Redesigning a minibinder for a hemerythrin-like protein

The surface that the binder covers is mostly helical, with a hydrophobic middle and a border rich in arginine. It belongs to a hemerythrin-like domain-containing protein from Rhodospirillales, and the 67-residue binder meets it mainly with its second and third helices. All structures and changes in binding described here are computed, and none is confirmed by measurement.

Target sequence: MPMASPQTLSTGVRDIDRGTEGLCYVMGRLFEPGVECRRQLNGHCDRTACTRLAALTKFMDRTFRQQESLMAEAAYPHEDHHRREHWRIIEQLRHMRDANVCADLDRQVVREVVAQWVSEHIPECDRRLGNWALTRRVRDPGR

Starting binder: HKTPEELLKESKELLKELKKAKGKEARKIIHEIRWKLAMVDPKDDGEVDKEVDKLFDELFKEINKVD

Backbone model:
């Protein structure tokens, strides 16, 4: 499943949209042909506990923390559900790592999982948060 | 392949450049910092992770200044 364009994923809230933009950029660059896996360069990969998949998981978790901070600031009433959706993809990535999924050899599987989650999460969860934040006047300074 | 220390050092240098940049150039620098931080391998002792968290938070503050 191809990843949707940044414009179709926009919520109109800068904090959210900048995080989405960063996630799409990193995912797009990570899965481009020619990005070499450290296993191929180091010669030490035993195909367990993929470090690239772990790094992606931590990057996503850090991105989610920014949204979760906004939810707390805005007193978002659906914060618990939104946090559980974040936790769900993090746990799915951790499960894939536990199953020895390789972010290089199995990159299409990893790409599909993340792309599908993004396509479901943005319209359902992030747009709702964005709409709430706009109506509660959580916005850039001086705007 | 760059080490976590090299990636962190480069990210710090790019953050200094970001503070002076505007528009499209600033957005390019933001993306490069995100990439470098995303490529930092986790370590068991957590010191690297804490430094990545610190730089990510600093980046977020700078992102809010860019149109």

Each variant is built on the best design so far and compared with it, beginning with the starting binder.

The first variant has glutamine in place of Arg27, leucine in place of Asp49 and leucine in place of Phe60. It seems from the prediction to bind far less strongly, and no reliable bound arrangement emerges. Glutamine removes a like charge near the target's Arg18, but Leu49 cannot keep the aspartate's salt bridges to the target's Lys58 and Arg62, a possible cost.

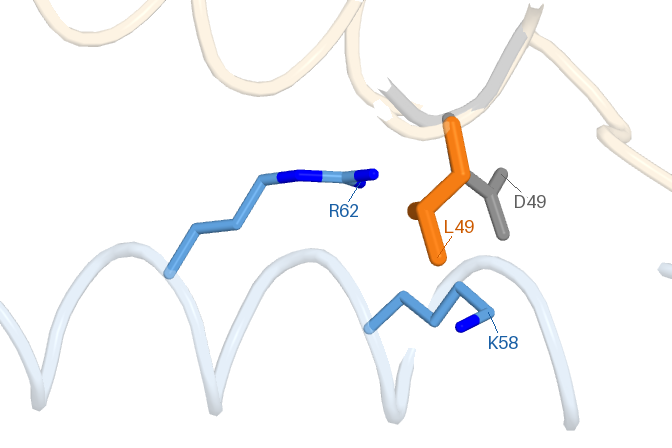
Leucine in place of Asp49 near target Lys58 and Arg62, overlaid on the earlier pose, with the old side chain gray, the new one orange and target residues blue. Dashes in these pictures mark polar contacts in a single prediction; the discussion ignores those that don't recur across predictions.

Next come tyrosine in place of Arg34, alanine in place of Met39 and lysine in place of Ile63. The modelled result is a probable large impairment, with the binder's position uncertain. Ile63 lies against the target's Arg18, so lysine there may bring repulsion. Arg34 had hydrogen-bonded to that residue's backbone, while Met39 only grazed the target's Leu30.

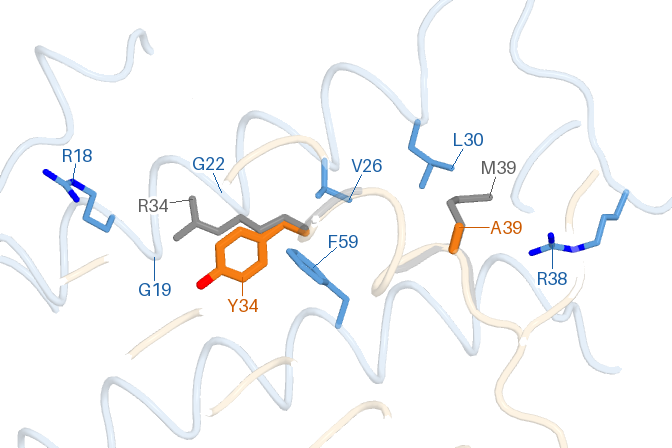
Tyrosine in place of Arg34 and alanine in place of Met39, overlaid near target Arg18, Gly22 and Leu30.

With valine in place of His31 and aspartate in place of Ile63, predicted affinity goes down sharply. No dependable complex is found. Valine may be too short to reach the target's Tyr25 as histidine does. Aspartate complements the target's Arg18 in charge, but gives up isoleucine's hydrophobic surface.

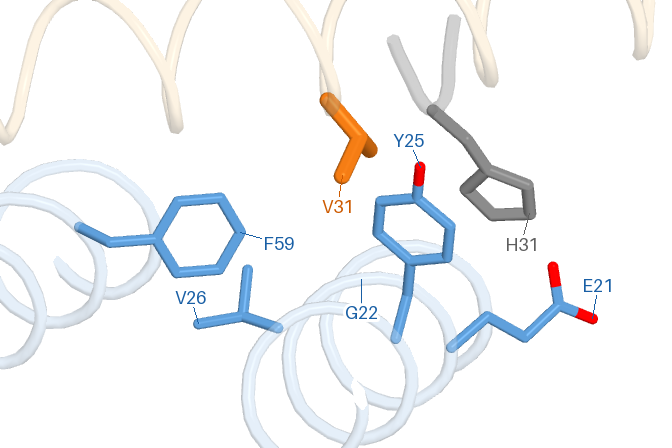
Valine in place of His31, with target Glu21, Gly22 and Tyr25.

For tryptophan in place of Asp49 and lysine in place of Phe56, the computed consequence is a large loss, leaving the binding geometry unresolved. The pair removes the salt bridges at binder position 49 and puts a positive charge beside the target's Phe59 and Arg62. Their separate effects are unknown.

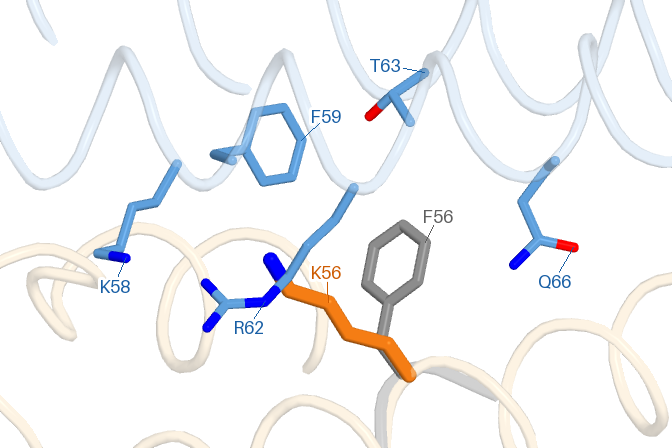
Lysine in place of Phe56, overlaid near target Phe59, Arg62, Thr63 and Gln66.

For the binder carrying aspartate in place of Glu32, tryptophan in place of Phe56 and arginine in place of Val66, predicted association is strongly disfavored. The model cannot place it securely. Aspartate shortens the reach to the target's Arg29, tryptophan may crowd the target's Phe59, and the new arginine falls where the binder's backbone met the target's Arg14 and Arg18.

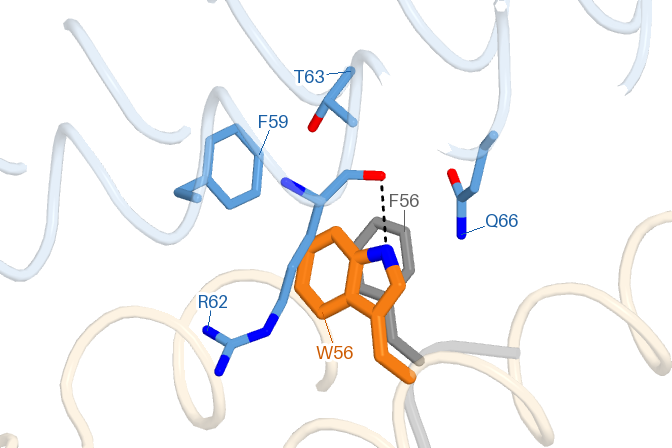
Tryptophan in place of Phe56, with target Phe59, Arg62, Thr63 and Gln66.

The next variant has phenylalanine in place of Ala38, valine in place of Phe56 and isoleucine in place of Val66. It seems, computationally, to bind much less strongly. A side chain grows beside the target's Val26 and Phe59 while another shrinks beside its Phe59 and Arg62, but without a trustworthy complex the cause stays open.

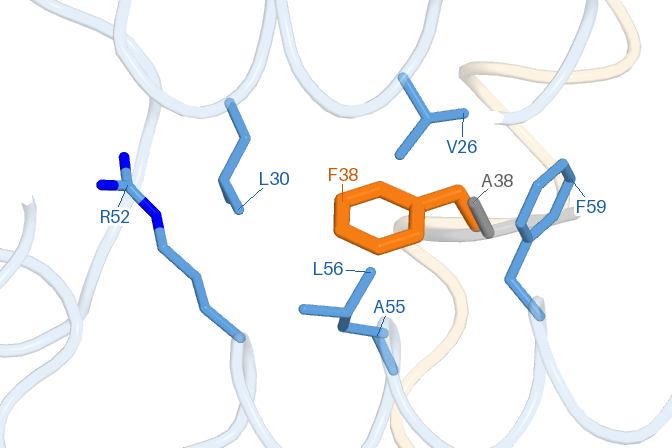
Phenylalanine in place of Ala38, with target Val26, Leu30, Ala55 and Phe59.

Arginine in place of Glu32 and tyrosine in place of Pro42 give a probable impairment in the model. The charge reversal ends the salt bridge to the target's Arg29. Proline sat against the target's Ala54, Ala55 and Lys58, whereas tyrosine reaches its Leu30 and Val35 and hydrogen-bonds to the backbone of its Glu36 and Cys37. The binder shifts, and its Ala38 loses the target's Phe59, so the new contacts may come at the expense of the central fit.

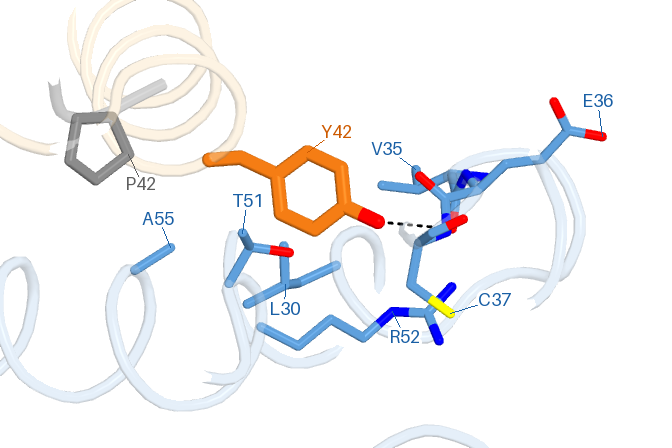
Tyrosine in place of Pro42 among target Leu30, Val35, Glu36 and Cys37, with the old binder overlaid on the new pose.

With phenylalanine in place of His1 and arginine in place of Glu32, predicted affinity drops steeply, and no clear binding mode remains. Phenylalanine's side chain cannot hydrogen-bond to the target's Arg38, which His1 engaged. Both variants reversing the charge opposite the target's Arg29 fare badly, though neither isolates that substitution.

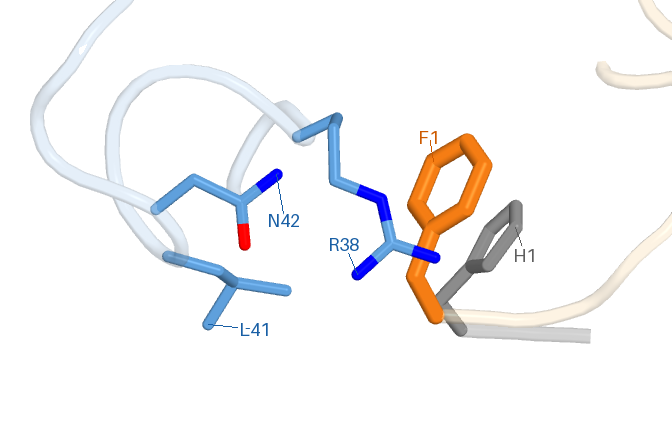
Phenylalanine in place of His1, with target Arg38, Leu41 and Asn42.

Tryptophan in place of Phe60 and isoleucine in place of Val66 have a loss as their predicted consequence. The larger ring keeps the target's Asp15 and Gln66 and adds its Gly19. However, the binder's tail loosens: position 66 loses its backbone hydrogen bonds to the target's Arg14 and Arg18, and Asp67 its salt bridge to that Arg14. This may outweigh the extra packing.

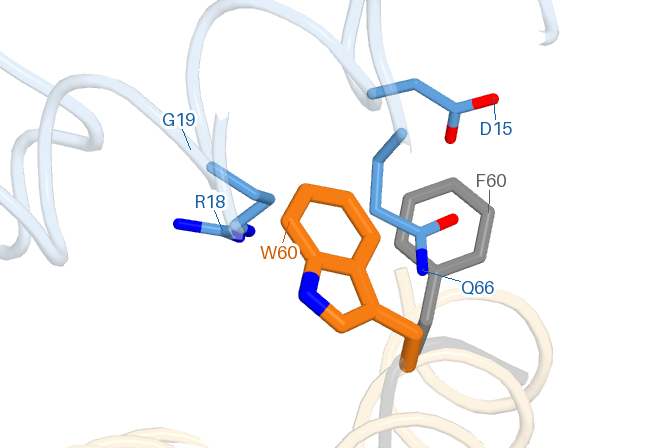
Tryptophan in place of Phe60, with target Asp15, Gly19 and Gln66.

With lysine in place of His31 and phenylalanine in place of Ala38, association is predicted to be favored over the best design so far. Lysine keeps the contact with the target's Tyr25. Where alanine touched only the target's Val26 and Phe59, the ring also reaches Leu30, Ala55 and Leu56. Filling this hydrophobic patch plausibly helps, even as the binder's Glu32 and Asp49 each lose a salt bridge. Phe38 also appeared in an earlier losing variant, so its companions matter. Both substitutions are carried forward.

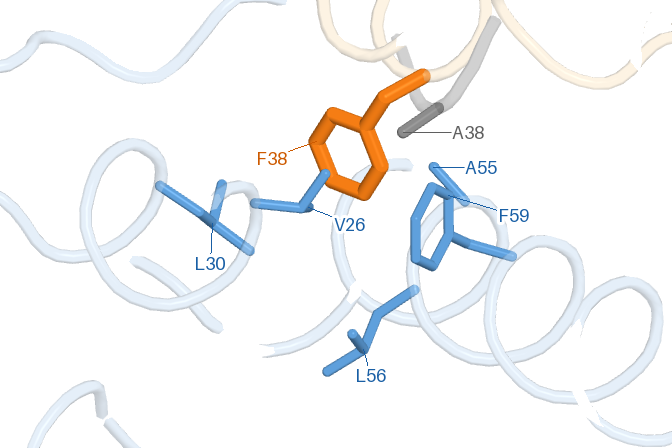
Phenylalanine in place of Ala38, with target Val26, Leu30, Ala55, Leu56 and Phe59.

The variant with histidine in place of Lys31 and valine in place of Ile63 seems, in the model, to bind less strongly. Histidine touches the target's Glu21 as well as Tyr25. Valine still meets the target's Arg18 but lacks the backbone hydrogen bond that Ile63 now makes to it. The binder's Arg27 again approaches that like charge, which may contribute.

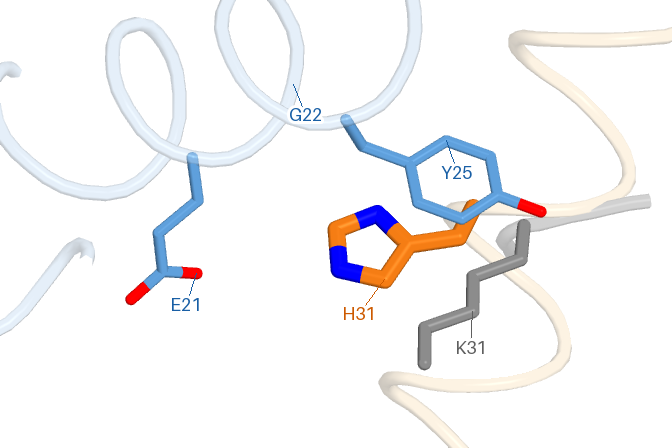
Histidine in place of Lys31, with target Glu21, Gly22 and Tyr25.

Valine in place of Pro42, asparagine in place of Asp57 and methionine in place of Phe60 make a probable improvement by computation. Valine keeps the target's Ala55, asparagine keeps the hydrogen bond to its Gln66, and methionine touches that glutamine while releasing its Asp15. These contacts explain little. The benefit may lie with the binder's unchanged Asp41, which now rests against the target's Ala55 and Lys58 and forms a salt bridge with its Arg62. All three substitutions are kept.

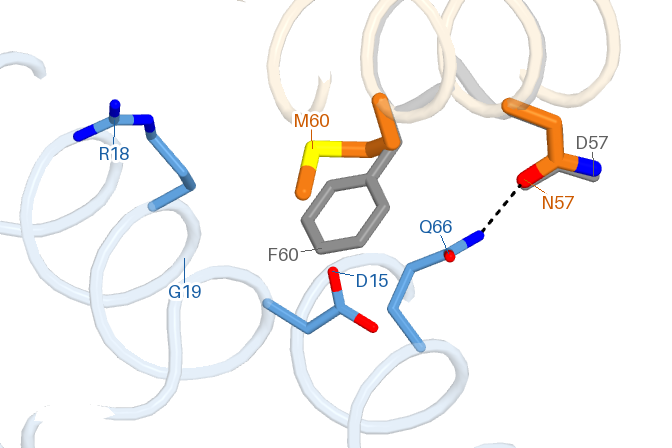
Methionine in place of Phe60 and asparagine in place of Asp57, with target Asp15, Arg18 and Gln66.

With phenylalanine in place of Ile30 and isoleucine in place of Arg34, predicted affinity goes up. Ile30 made no lasting contact, whereas the ring covers the target's Glu21 and Gly22. Position 34 trades its hydrogen bond to the backbone of the target's Arg18 for contact with its Phe59, still touching Gly22. Glycine has no side chain, so it probably leaves room for nonpolar groups to lie close to the helix. The binder's Lys31 also gains a salt bridge to the target's Glu21, though Asn57 loses its hydrogen bond. Both substitutions are carried forward.

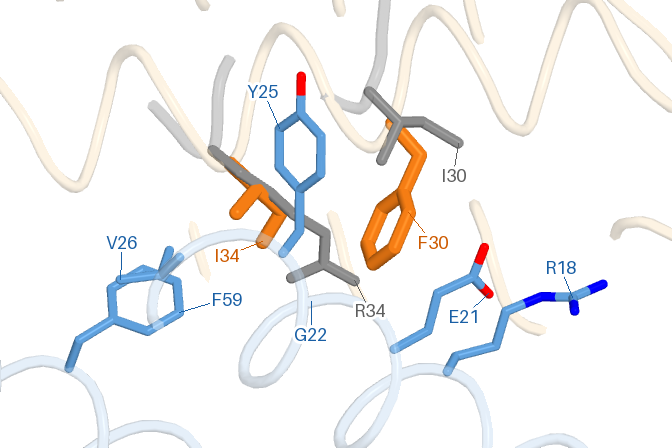
Isoleucine in place of Arg34 and phenylalanine in place of Ile30, with target Glu21, Gly22 and Phe59.

For tyrosine in place of Arg27 and tyrosine in place of Asn64, the modelled consequence is a loss. Tyr27 hydrogen-bonds to the target's Arg18, and Tyr64 to its Gln66. Yet the salt bridge from Arg27 to the target's Glu21 disappears, and the binder's Phe30 and Lys31 also leave that glutamate. Its pairing with positive charges appears to be worth more than the new bonds.

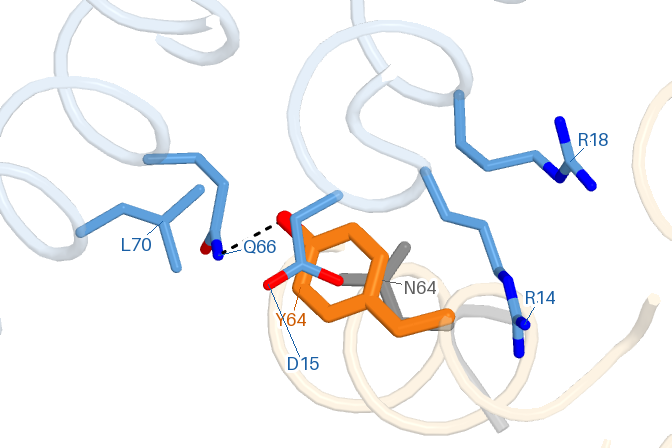
Tyrosine in place of Asn64, with target Arg14, Asp15, Arg18 and Gln66.

For the binder carrying methionine in place of Ile63 and glutamate in place of Asp67, predicted association is on par with the best design so far. Methionine still lies along the target's Arg18, adding a backbone hydrogen bond, and glutamate preserves the salt bridge to its Arg14. Each retains the chemistry it replaces, which likely explains the tie. Neither is adopted.

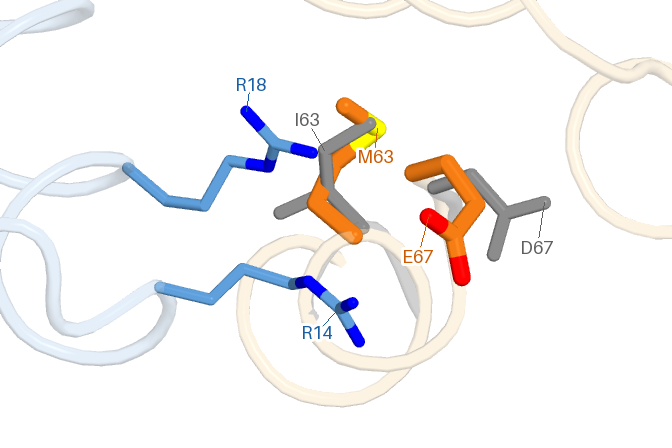
Methionine in place of Ile63 and glutamate in place of Asp67, with target Arg14 and Arg18.

With arginine in place of Phe30 and threonine in place of Ile34, it seems from the model that binding weakens. Arginine gives up the ring's cover of the target's Glu21 and Gly22 and sits near its positively charged Arg18, while the binder's Arg27 loses its salt bridge. Threonine keeps isoleucine's contacts, so position 30 is the likelier cause, though it is not tested alone.

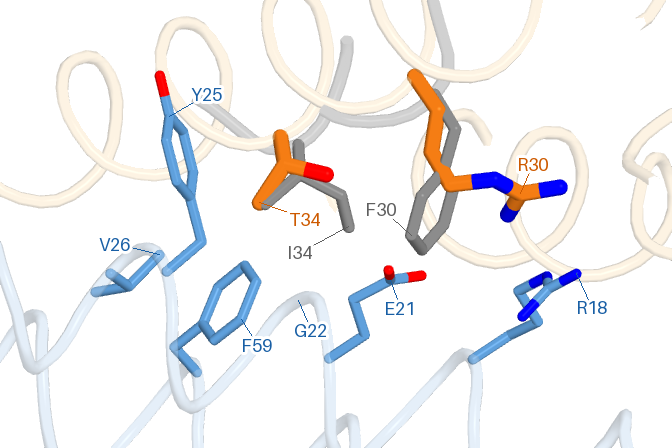
Threonine in place of Ile34 and arginine in place of Phe30, with target Arg18, Glu21, Gly22 and Phe59.

Leucine in place of Phe38 and arginine in place of Asp53 are a probable wash in the prediction. Leucine holds the target's Val26 and Ala55 but no longer reaches its Leu30, Val35 or Phe59. Arginine swaps salt bridges to the target's Arg62 and Arg65 for a like charge near the latter. Gains elsewhere, such as the binder's Trp35 meeting the target's Leu30, may compensate, but the contacts do not fully explain the tie. The pair is not kept.

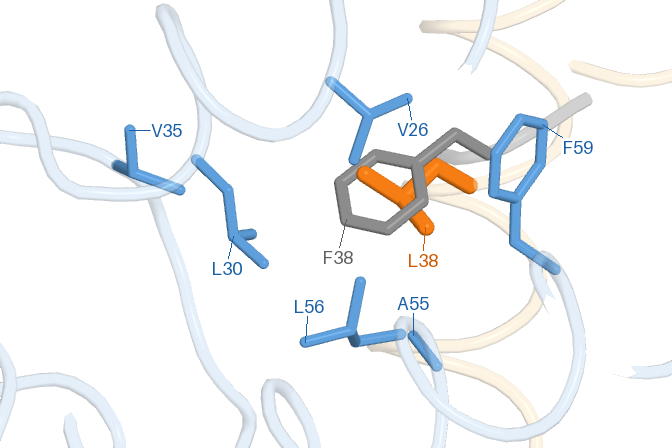
Leucine in place of Phe38, with target Val26, Leu30, Ala55 and Phe59.

With tyrosine in place of Asp41 and lysine in place of Phe56, predicted affinity stays about the same. Tyrosine forfeits the salt bridge to the target's Arg62 but adds contact with its Phe59. Lysine still touches that phenylalanine and hydrogen-bonds to the target's Thr63. Lys56 belonged to a large loss earlier, so its effect seems to depend on the surrounding design. Neither substitution is retained.

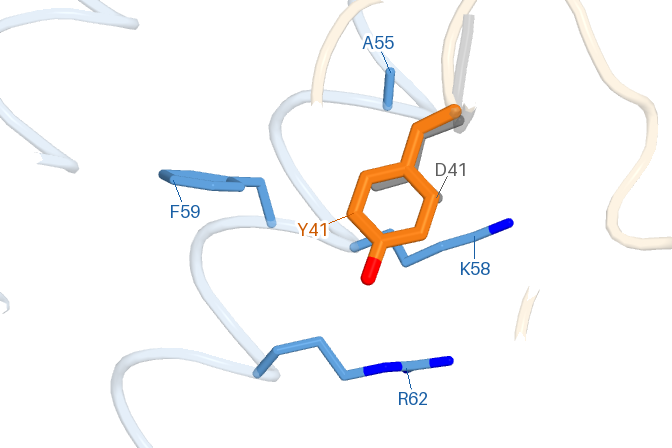
Tyrosine in place of Asp41, with target Ala55, Lys58, Phe59 and Arg62.

Arginine in place of Phe38 and leucine in place of Asn64 lead to a large computed loss, with no credible placement of the binder. Asn64 touched the target's Asp15 and bonded to its Arg14 through the backbone. The likelier problem is position 38, where a charge would face the hydrophobic patch around the target's Val26 and Phe59.

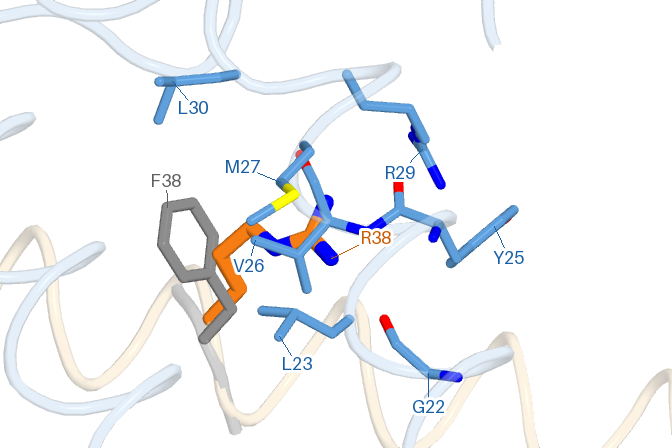
Arginine in place of Phe38, overlaid near target Val26, Arg29 and Leu30.

The best design overall carries Phe30, Lys31, Ile34, Phe38, Val42, Asn57 and Met60. It is predicted to bind far better than the starting binder, with a confidently modelled interface.

Final binder: HKTPEELLKESKELLKELKKAKGKEARKIFKEIIWKLFMVDVKDDGEVDKEVDKLFNELMKEINKVD

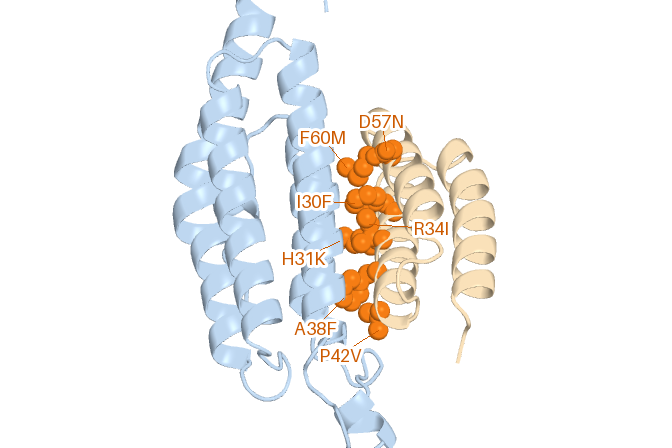
The final complex, with the target pale blue, the binder pale orange and side chains that differ from the start as orange spheres.

The predictions favor a nonpolar center on the binder's second helix: Phe38 over the target's Val26, Leu30, Ala55 and Phe59, with Phe30 and Ile34 over its Gly22. Leucine at binder position 38 appears tolerable. On the third helix, they favor keeping Phe56 against the target's Phe59, although lysine passes in one setting, with methionine at position 60 and isoleucine or methionine at position 63 beside the target's Arg18.

Around that center, they favor matched charges: the binder's Arg27 and Lys31 at the target's Glu21, Asp49 at its Lys58, and an acidic residue 67 at its Arg14. The acids at binder positions 41 and 53 pair with the target's Arg62 but seem more negotiable. The things to avoid, judging from combined substitutions, are a charge at binder position 38 or 63, arginine at 30 or 32, and replacing Val66, whose backbone holds the tail to the target's Arg14 and Arg18.